# Side-chain edits in a minibinder against a bacterial pyrophosphokinase

A surface made mostly of loops poses a mixed chemical problem: exposed backbone groups need hydrogen-bond partners, while nonpolar side chains must be covered without stranding the charges beside them. The site studied here, on bacterial 2-amino-4-hydroxy-6-hydroxymethyldihydropteridine pyrophosphokinase, was such a surface, and it was rich in arginine.

Target sequence: MERVFISAGSNLGDRQANLERALVTLDMKGVLLKKRSSLFETEPVGFRDQPWFLNMAVEVETYMPALDLLKVCHEIENAHGRVRTFRGAPRSLDLDILFYGDRVIHTDGLRIPHPRLTERRFVLEPLAEIAPEFVHPLLGESVRRLLEVCPDIAVVRPFNRGDVPR

Starting minibinder, 76 residues: NEEEQMELEFQQLLEFLLRVRDGDIENVDPEMEREIVEFLKDITAELRENEDELSPEMKELLEAYEELYEEFKRRQ

Predicted structure:
Amino acid sequence: MERVFISAGSNLGDRQANLERALVTLDMKGVLLKKRSSLFETEPVGFRDQPWFLNMAVEVETYMPALDLLKVCHEIENAHGRVRTFRGAPRSLDLDILFYGDRVIHTDGLRIPHPRLTERRFVLEPLAEIAPEFVHPLLGESVRRLLEVCPDIAVVRPFNRGDVPR
Amino acid sequence: NEEEQMELEFQQLLEFLLRVRDGDIENVDPEMEREIVEFLKDITAELRENEDELSPEMKELLEAYEELYEEFKRRQ
């Protein structure tokens, strides 16, 4: 089985429900959930006037080849919205593969590690919550270190921080 | 429920599209505008086909979407 990290985001509809359903659907398709981050509310980067996101990171395990996993992610994204949208619109669900084991993959339509993850606080904050010691296979830096030096100043804050016993 | 989720999505998308119309969204390129026009064309046609089954809230949304379709179409 391969150890995989996925970033999930939503800024259309019931954002939390969309993310929760996405995790259930991944599991039903044989993509086994191992860890999940808290939910974070995040300021849109580059599109200041878009609705804010809920973001999270998950660690999963799968036998699925990376390209097949990408197809599953696209299928889940396409099934989640009740309204078919257009490019640049708010999205009911975004799923991005961040890491696929320690592999480096450069194919048409798939780049792993995700090329933008080091510049995205909304990716790194949730990811660092669940896998701070994970080492980027190209950069040789831990996720914790990547977050420490991340240039992104967009707001990322905990969502629904209630009293949760440890 | 499913109906409430769909109405929420339509309302939020309407708010976003109104911001695009008003110039409040950065990085709107011609391809995105063409996709907006096609989206508006498709969704208004679909909603109109089933107009008798729409809630009052959805009927108001349909009218707003139709007005936006005409506005974006003129920009082409």

The binder met the site with its first two helices and the loop between them. Each variant was made from the current lead, the best design up to that point, and compared with it. All structures, and the effect of every edit, were inferred from computational predictions rather than measured.

1. L8Y replaced a leucine in the first helix that rested against target G13 and D14. The edit was predicted to diminish binding greatly. No reliable bound arrangement emerged, but a plausible inference was that an aromatic ring did not fit so close to the target backbone.

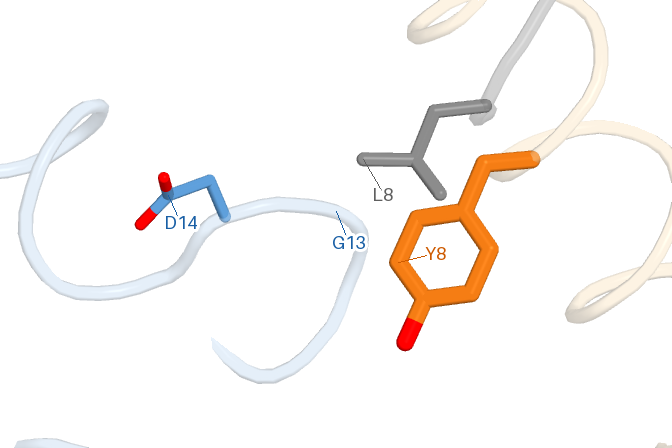
L8Y beside target G13 and D14, with the old side chain in gray, the new one in orange and target residues in blue. The close-ups each come from a single predicted structure, whose polar contacts are dashed; the discussion ignores those that don't recur across predictions.

2. L8H exchanged the same leucine, lying against target G13 and D14, for histidine. Predicted binding was again sharply diminished, and the binder could not be placed with confidence. Histidine is smaller than tyrosine, so the flatness or polarity of both rings may have mattered more than bulk alone. Leucine stayed.

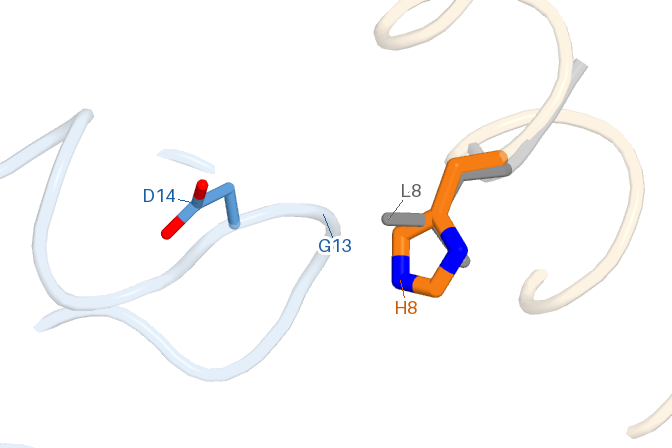
L8H beside target G13 and D14.

3. Q5N and M6S shortened adjacent residues of the first helix. Binder Q5 had only grazed target D14, N18 and R82, while M6 lay against R82. Together, the edits were predicted to leave binding essentially unchanged, and neither was kept. N5 hydrogen-bonded to target N18 and the backbone of D14, whereas S6 scarcely reached R82. Among other shifts, binder E2 lost its salt bridge to that arginine, so gains and losses may have cancelled.

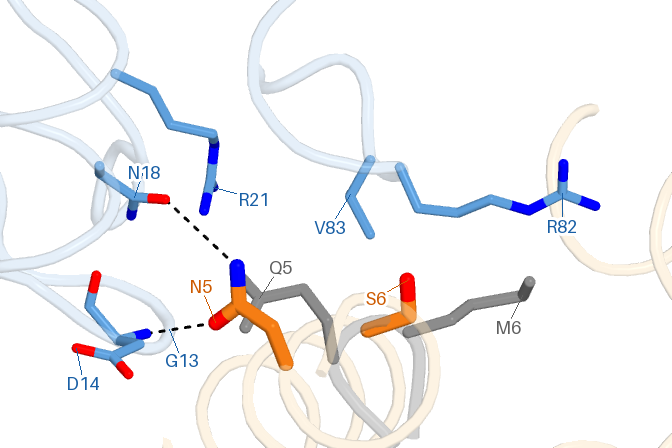
Q5N and M6S with target G13, D14, N18, R21, R82 and V83.

4. E9I and E35W removed an acid from each contacting helix. Binder E9 had touched target L12 and G81 and hydrogen-bonded to the backbone of R82 and V83; E35 had held target R87 through a salt bridge and a backbone hydrogen bond. The pair was predicted to diminish binding severely, and gave no dependable complex. Lost polar contacts or poorly fitting replacements could have been responsible, but the two edits could not be separated.

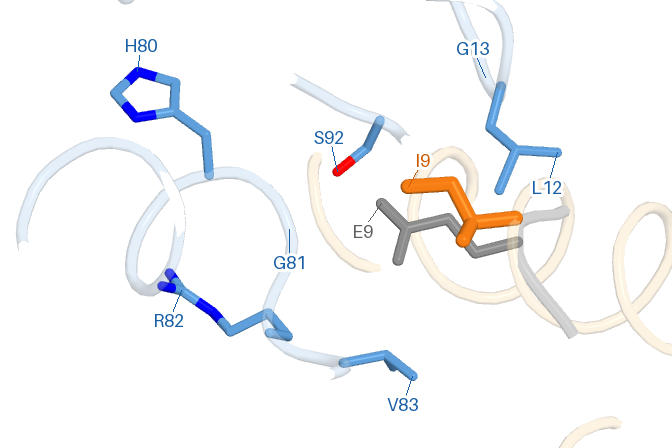
E9I among target residues including L12, G81, R82 and V83.

5. F39E put a carboxylate in the second helix where a phenyl ring had lain along target V83, R84, T85 and F86. This was predicted to diminish binding, and the starting design remained the current lead. The variant's placement was uncertain; glutamate presumably could not replace the broad nonpolar face of the ring, even with arginines nearby.

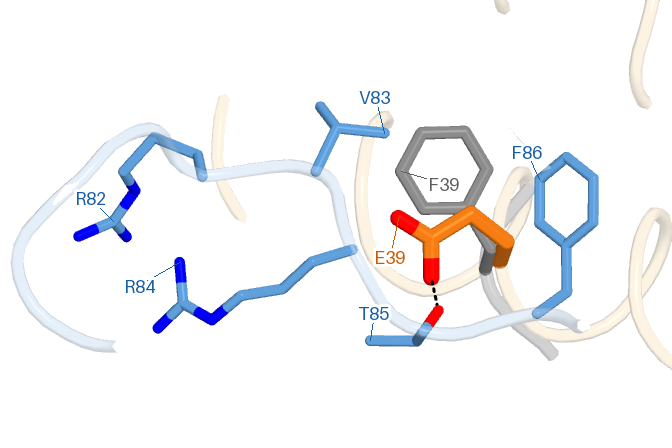
F39E beside target R82, V83, R84, T85 and F86.

6. N27G removed a side chain in the binder's loop that touched target F47 and hydrogen-bonded to the backbone of G46. Predicted binding stayed about level, and the edit was not retained. Glycine made no persistent contact with the target, suggesting that the asparagine's interactions had contributed little.

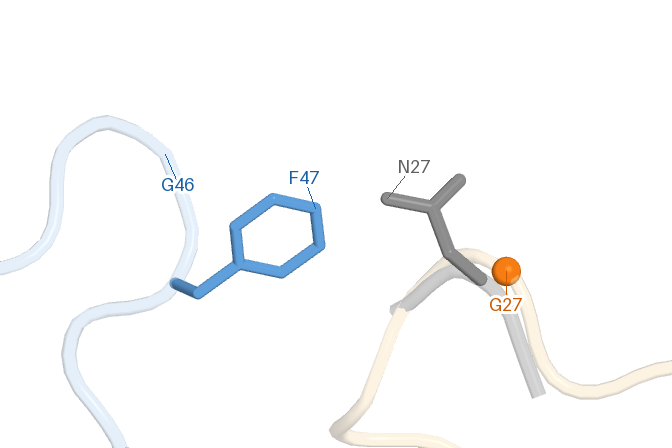
N27G near target G46 and F47.

7. R19H altered an arginine of the first helix that engaged target D49 through packing, a salt bridge and a backbone hydrogen bond. The edit was predicted to boost binding, and this variant became the current lead. H19 had no lasting contact with the target, so the contacts did not explain the gain.

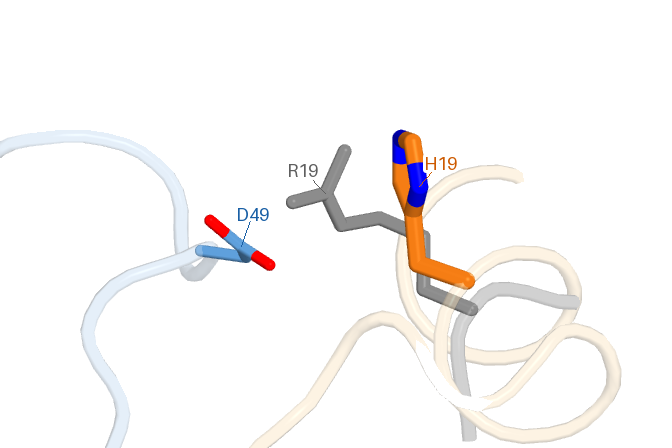
R19H near target D49.

8. E9M and I43Q changed one residue in each contacting helix. In the current lead, E9 touched target L12 and R82 and hydrogen-bonded to the backbone of R82 and V83, while I43 had no consistent partner. A boost in binding was predicted, and both edits were carried forward. M9 nestled against target L12, V83 and S92, and Q43 hydrogen-bonded to the backbone of R82 and R84. Binder D42 and E46 also gained contacts with target R84. Flexible methionine may have suited the largely nonpolar patch better than the branched isoleucine of variant 4, while glutamine took over backbone bonding, although neither edit was tested alone.

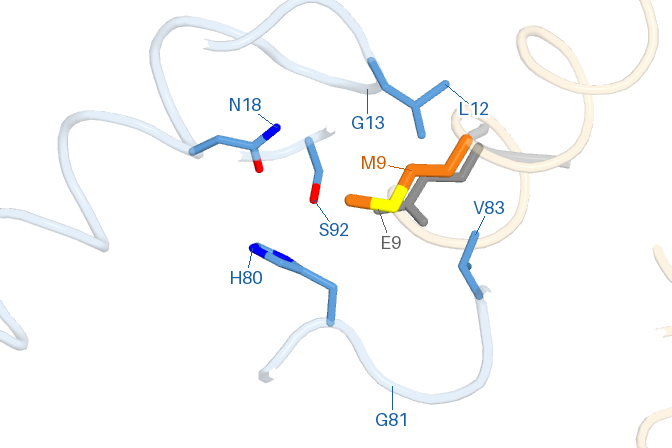
E9M among target residues including L12, V83 and S92.

9. M32D and D42K changed the charges along the second helix, where M32 had rested on target G88 and D42 on target R84. The combination was predicted to diminish binding markedly and was discarded. D32 formed a salt bridge with target R87 as binder E35 lost its own, K42 made no stable contact, and binder L13 and F39 came away from target F86. Disturbed nonpolar packing and repulsion between the lysine and R84 were both possible causes.

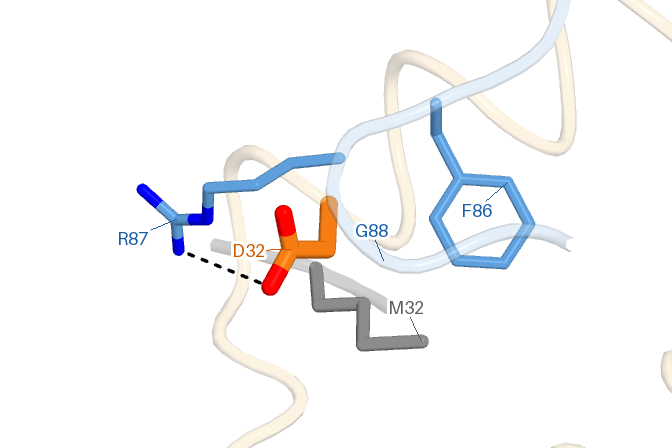
M32D beside target F86, R87 and G88.

10. F16R and Q43Y replaced a ring seated against target Q50, F86, A89 and P90, and the glutamine bonded to the target backbone at R82 and R84. Binding was predicted to be greatly diminished, and no trustworthy complex was obtained. Arginine may have been costly to bury, and tyrosine may have been unable to reproduce the amide's hydrogen bonds; their separate effects were unknown.

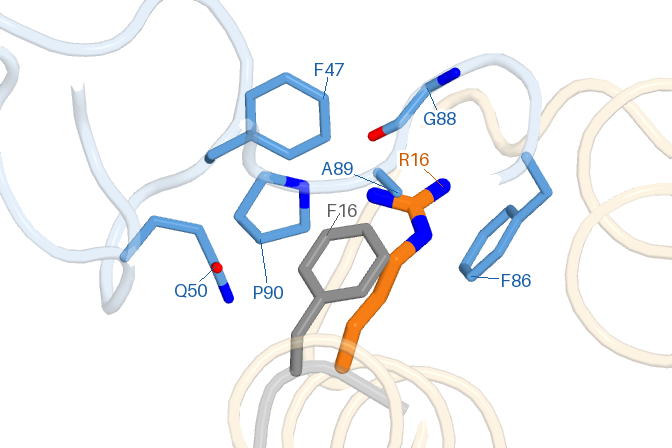
F16R, overlaid on the earlier design's pose, with target F47, Q50, F86, G88, A89 and P90.

11. Q5N was next made alone. By then, binder Q5 touched target G13 and D14 and hydrogen-bonded to N18 and the D14 backbone. The edit was predicted to boost binding and joined the current lead. N5 preserved both hydrogen bonds while giving up the G13 contact, so the shorter amide perhaps made the same bonds at a lower cost in flexibility. Its different showing in variant 3 could have reflected M6S or the earlier background.

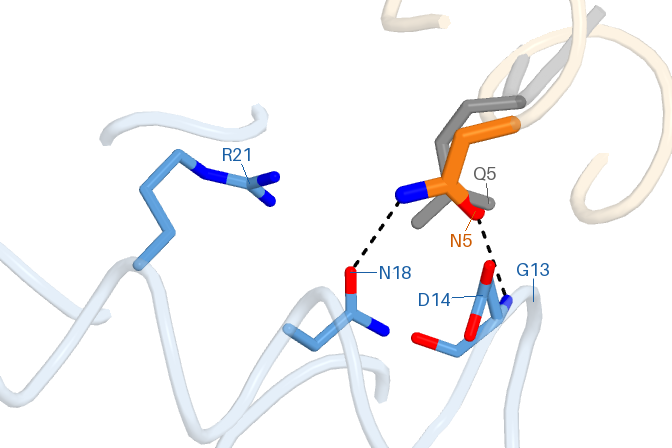
Q5N with target G13, D14, N18 and R21.

12. D24E lengthened an acid in the binder's loop that only brushed target D49. No appreciable change in binding was predicted, and aspartate stayed. E24 found no regular partner, consistent with a position at the margin of the interface.

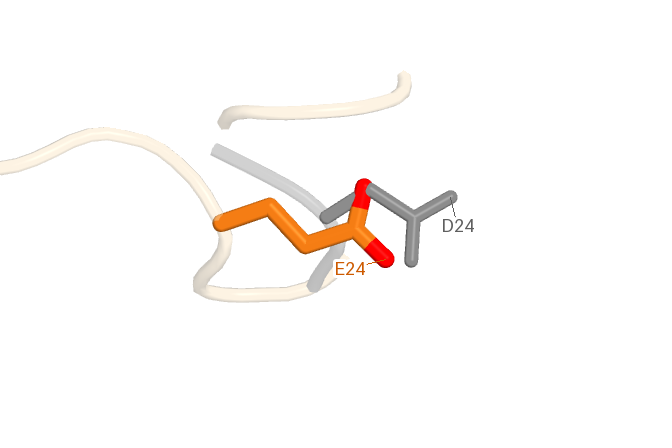
D24E, with no target residue near enough to be drawn.

13. N5R substituted a long, positive side chain for the amide bonded to target N18 and the backbone of D14. It was predicted to diminish binding and was set aside. R5 lacked those hydrogen bonds and lay against target R21, so the edit probably traded favorable polar contacts for repulsion between like charges.

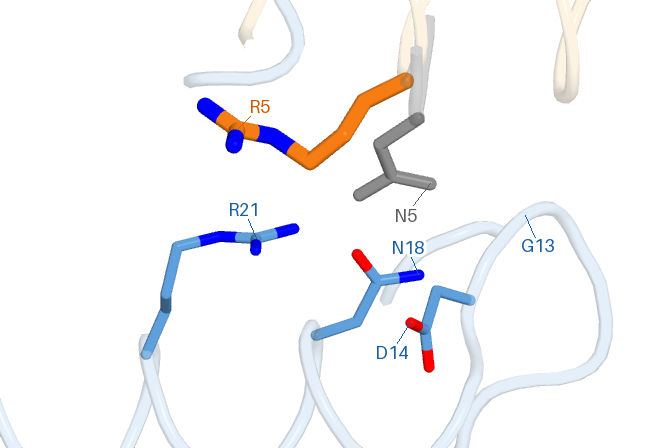
N5R with target G13, D14, N18 and R21.

14. Q12S shortened a glutamine of the first helix that hydrogen-bonded to the backbone of target G13. The prediction was for diminished binding, so glutamine was retained. Serine made only glancing contact with target L12 and G13; although it can form hydrogen bonds, it was apparently too short to make this one.

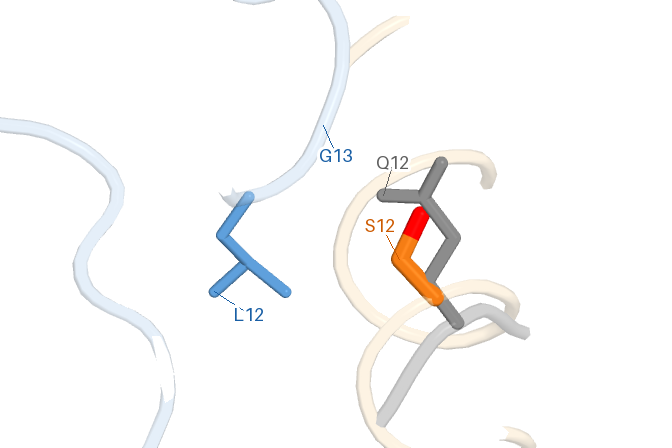
Q12S beside target L12 and G13.

15. F39D placed aspartate where the binder's ring now covered target R84, T85 and F86. This edit was predicted to diminish binding steeply, and the bound geometry was left unresolved. Taken with F39E, it suggested that this stretch of the target favored a large nonpolar partner over an acid.

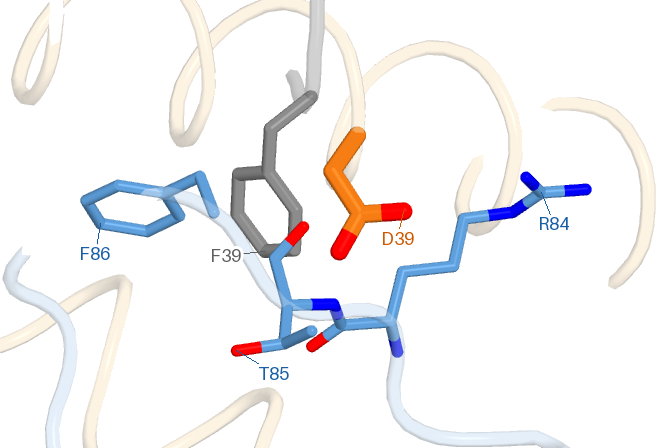
F39D, overlaid on the earlier design's pose, with target R84, T85 and F86.

16. D42E extended an acid of the second helix that leaned on target R84. Predicted binding was much the same, and the current lead stood. E42 kept the contact and added a salt bridge, which may have offered little because binder E46 already paired with that arginine.

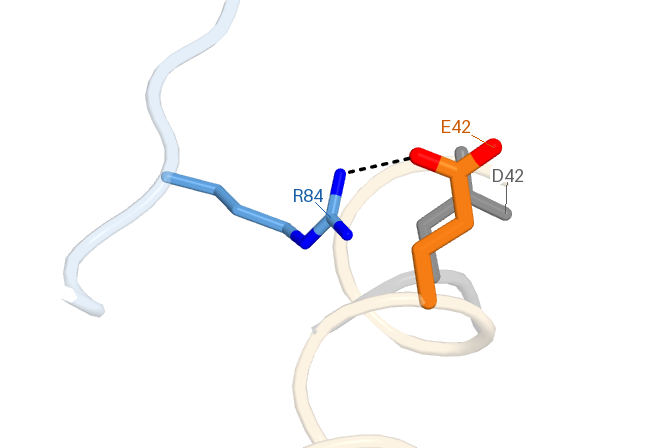
D42E beside target R84.

The best design overall was variant 11, carrying Q5N, E9M, R19H and I43Q. Together these edits were predicted to boost binding greatly over the start, and the interface was modelled with confidence.

Final sequence: NEEENMELMFQQLLEFLLHVRDGDIENVDPEMEREIVEFLKDQTAELRENEDELSPEMKELLEAYEELYEEFKRRQ

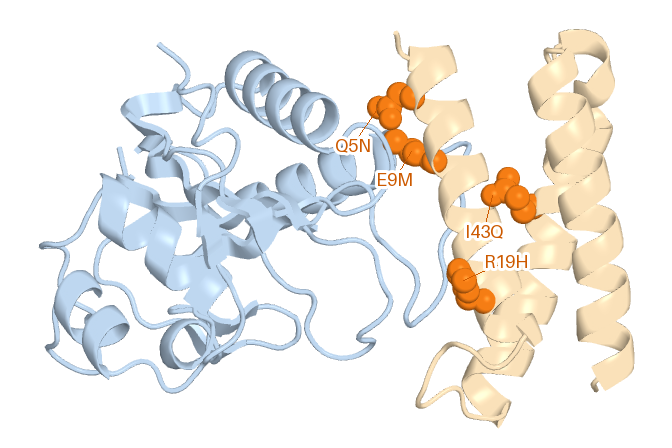
The whole final complex, with the target in pale blue, the binder in pale orange and side chains that differ from the start as orange spheres.

The predictions favored a nonpolar center built around target V83 and F86. Binder M9 and F10 met V83, while L13, F16, L17, I36 and F39 gathered around F86. Binder L8 covered target G13, and M32 lay against target F47 and G88. Single edits supported leucine over polar rings at position 8, and phenylalanine over acids at position 39. The evidence for M9, F16 and M32 came only from paired edits, and that for the others only from modelled contacts.

Around this center, the predictions favored amides of suitable length to reach the target backbone: asparagine at binder position 5, glutamine at 12 and, in company with M9, glutamine at 43. Binder D29 and E35 paired with target R87, and E46 with target R84. Salt bridges alone were a poor guide, however, since adding one at position 42 made little difference and histidine was preferred to a bridging arginine at position 19. The clearest things to avoid were acids in place of F39, polar rings in place of L8, a short side chain at position 12, and a positive charge at position 5 facing target R21.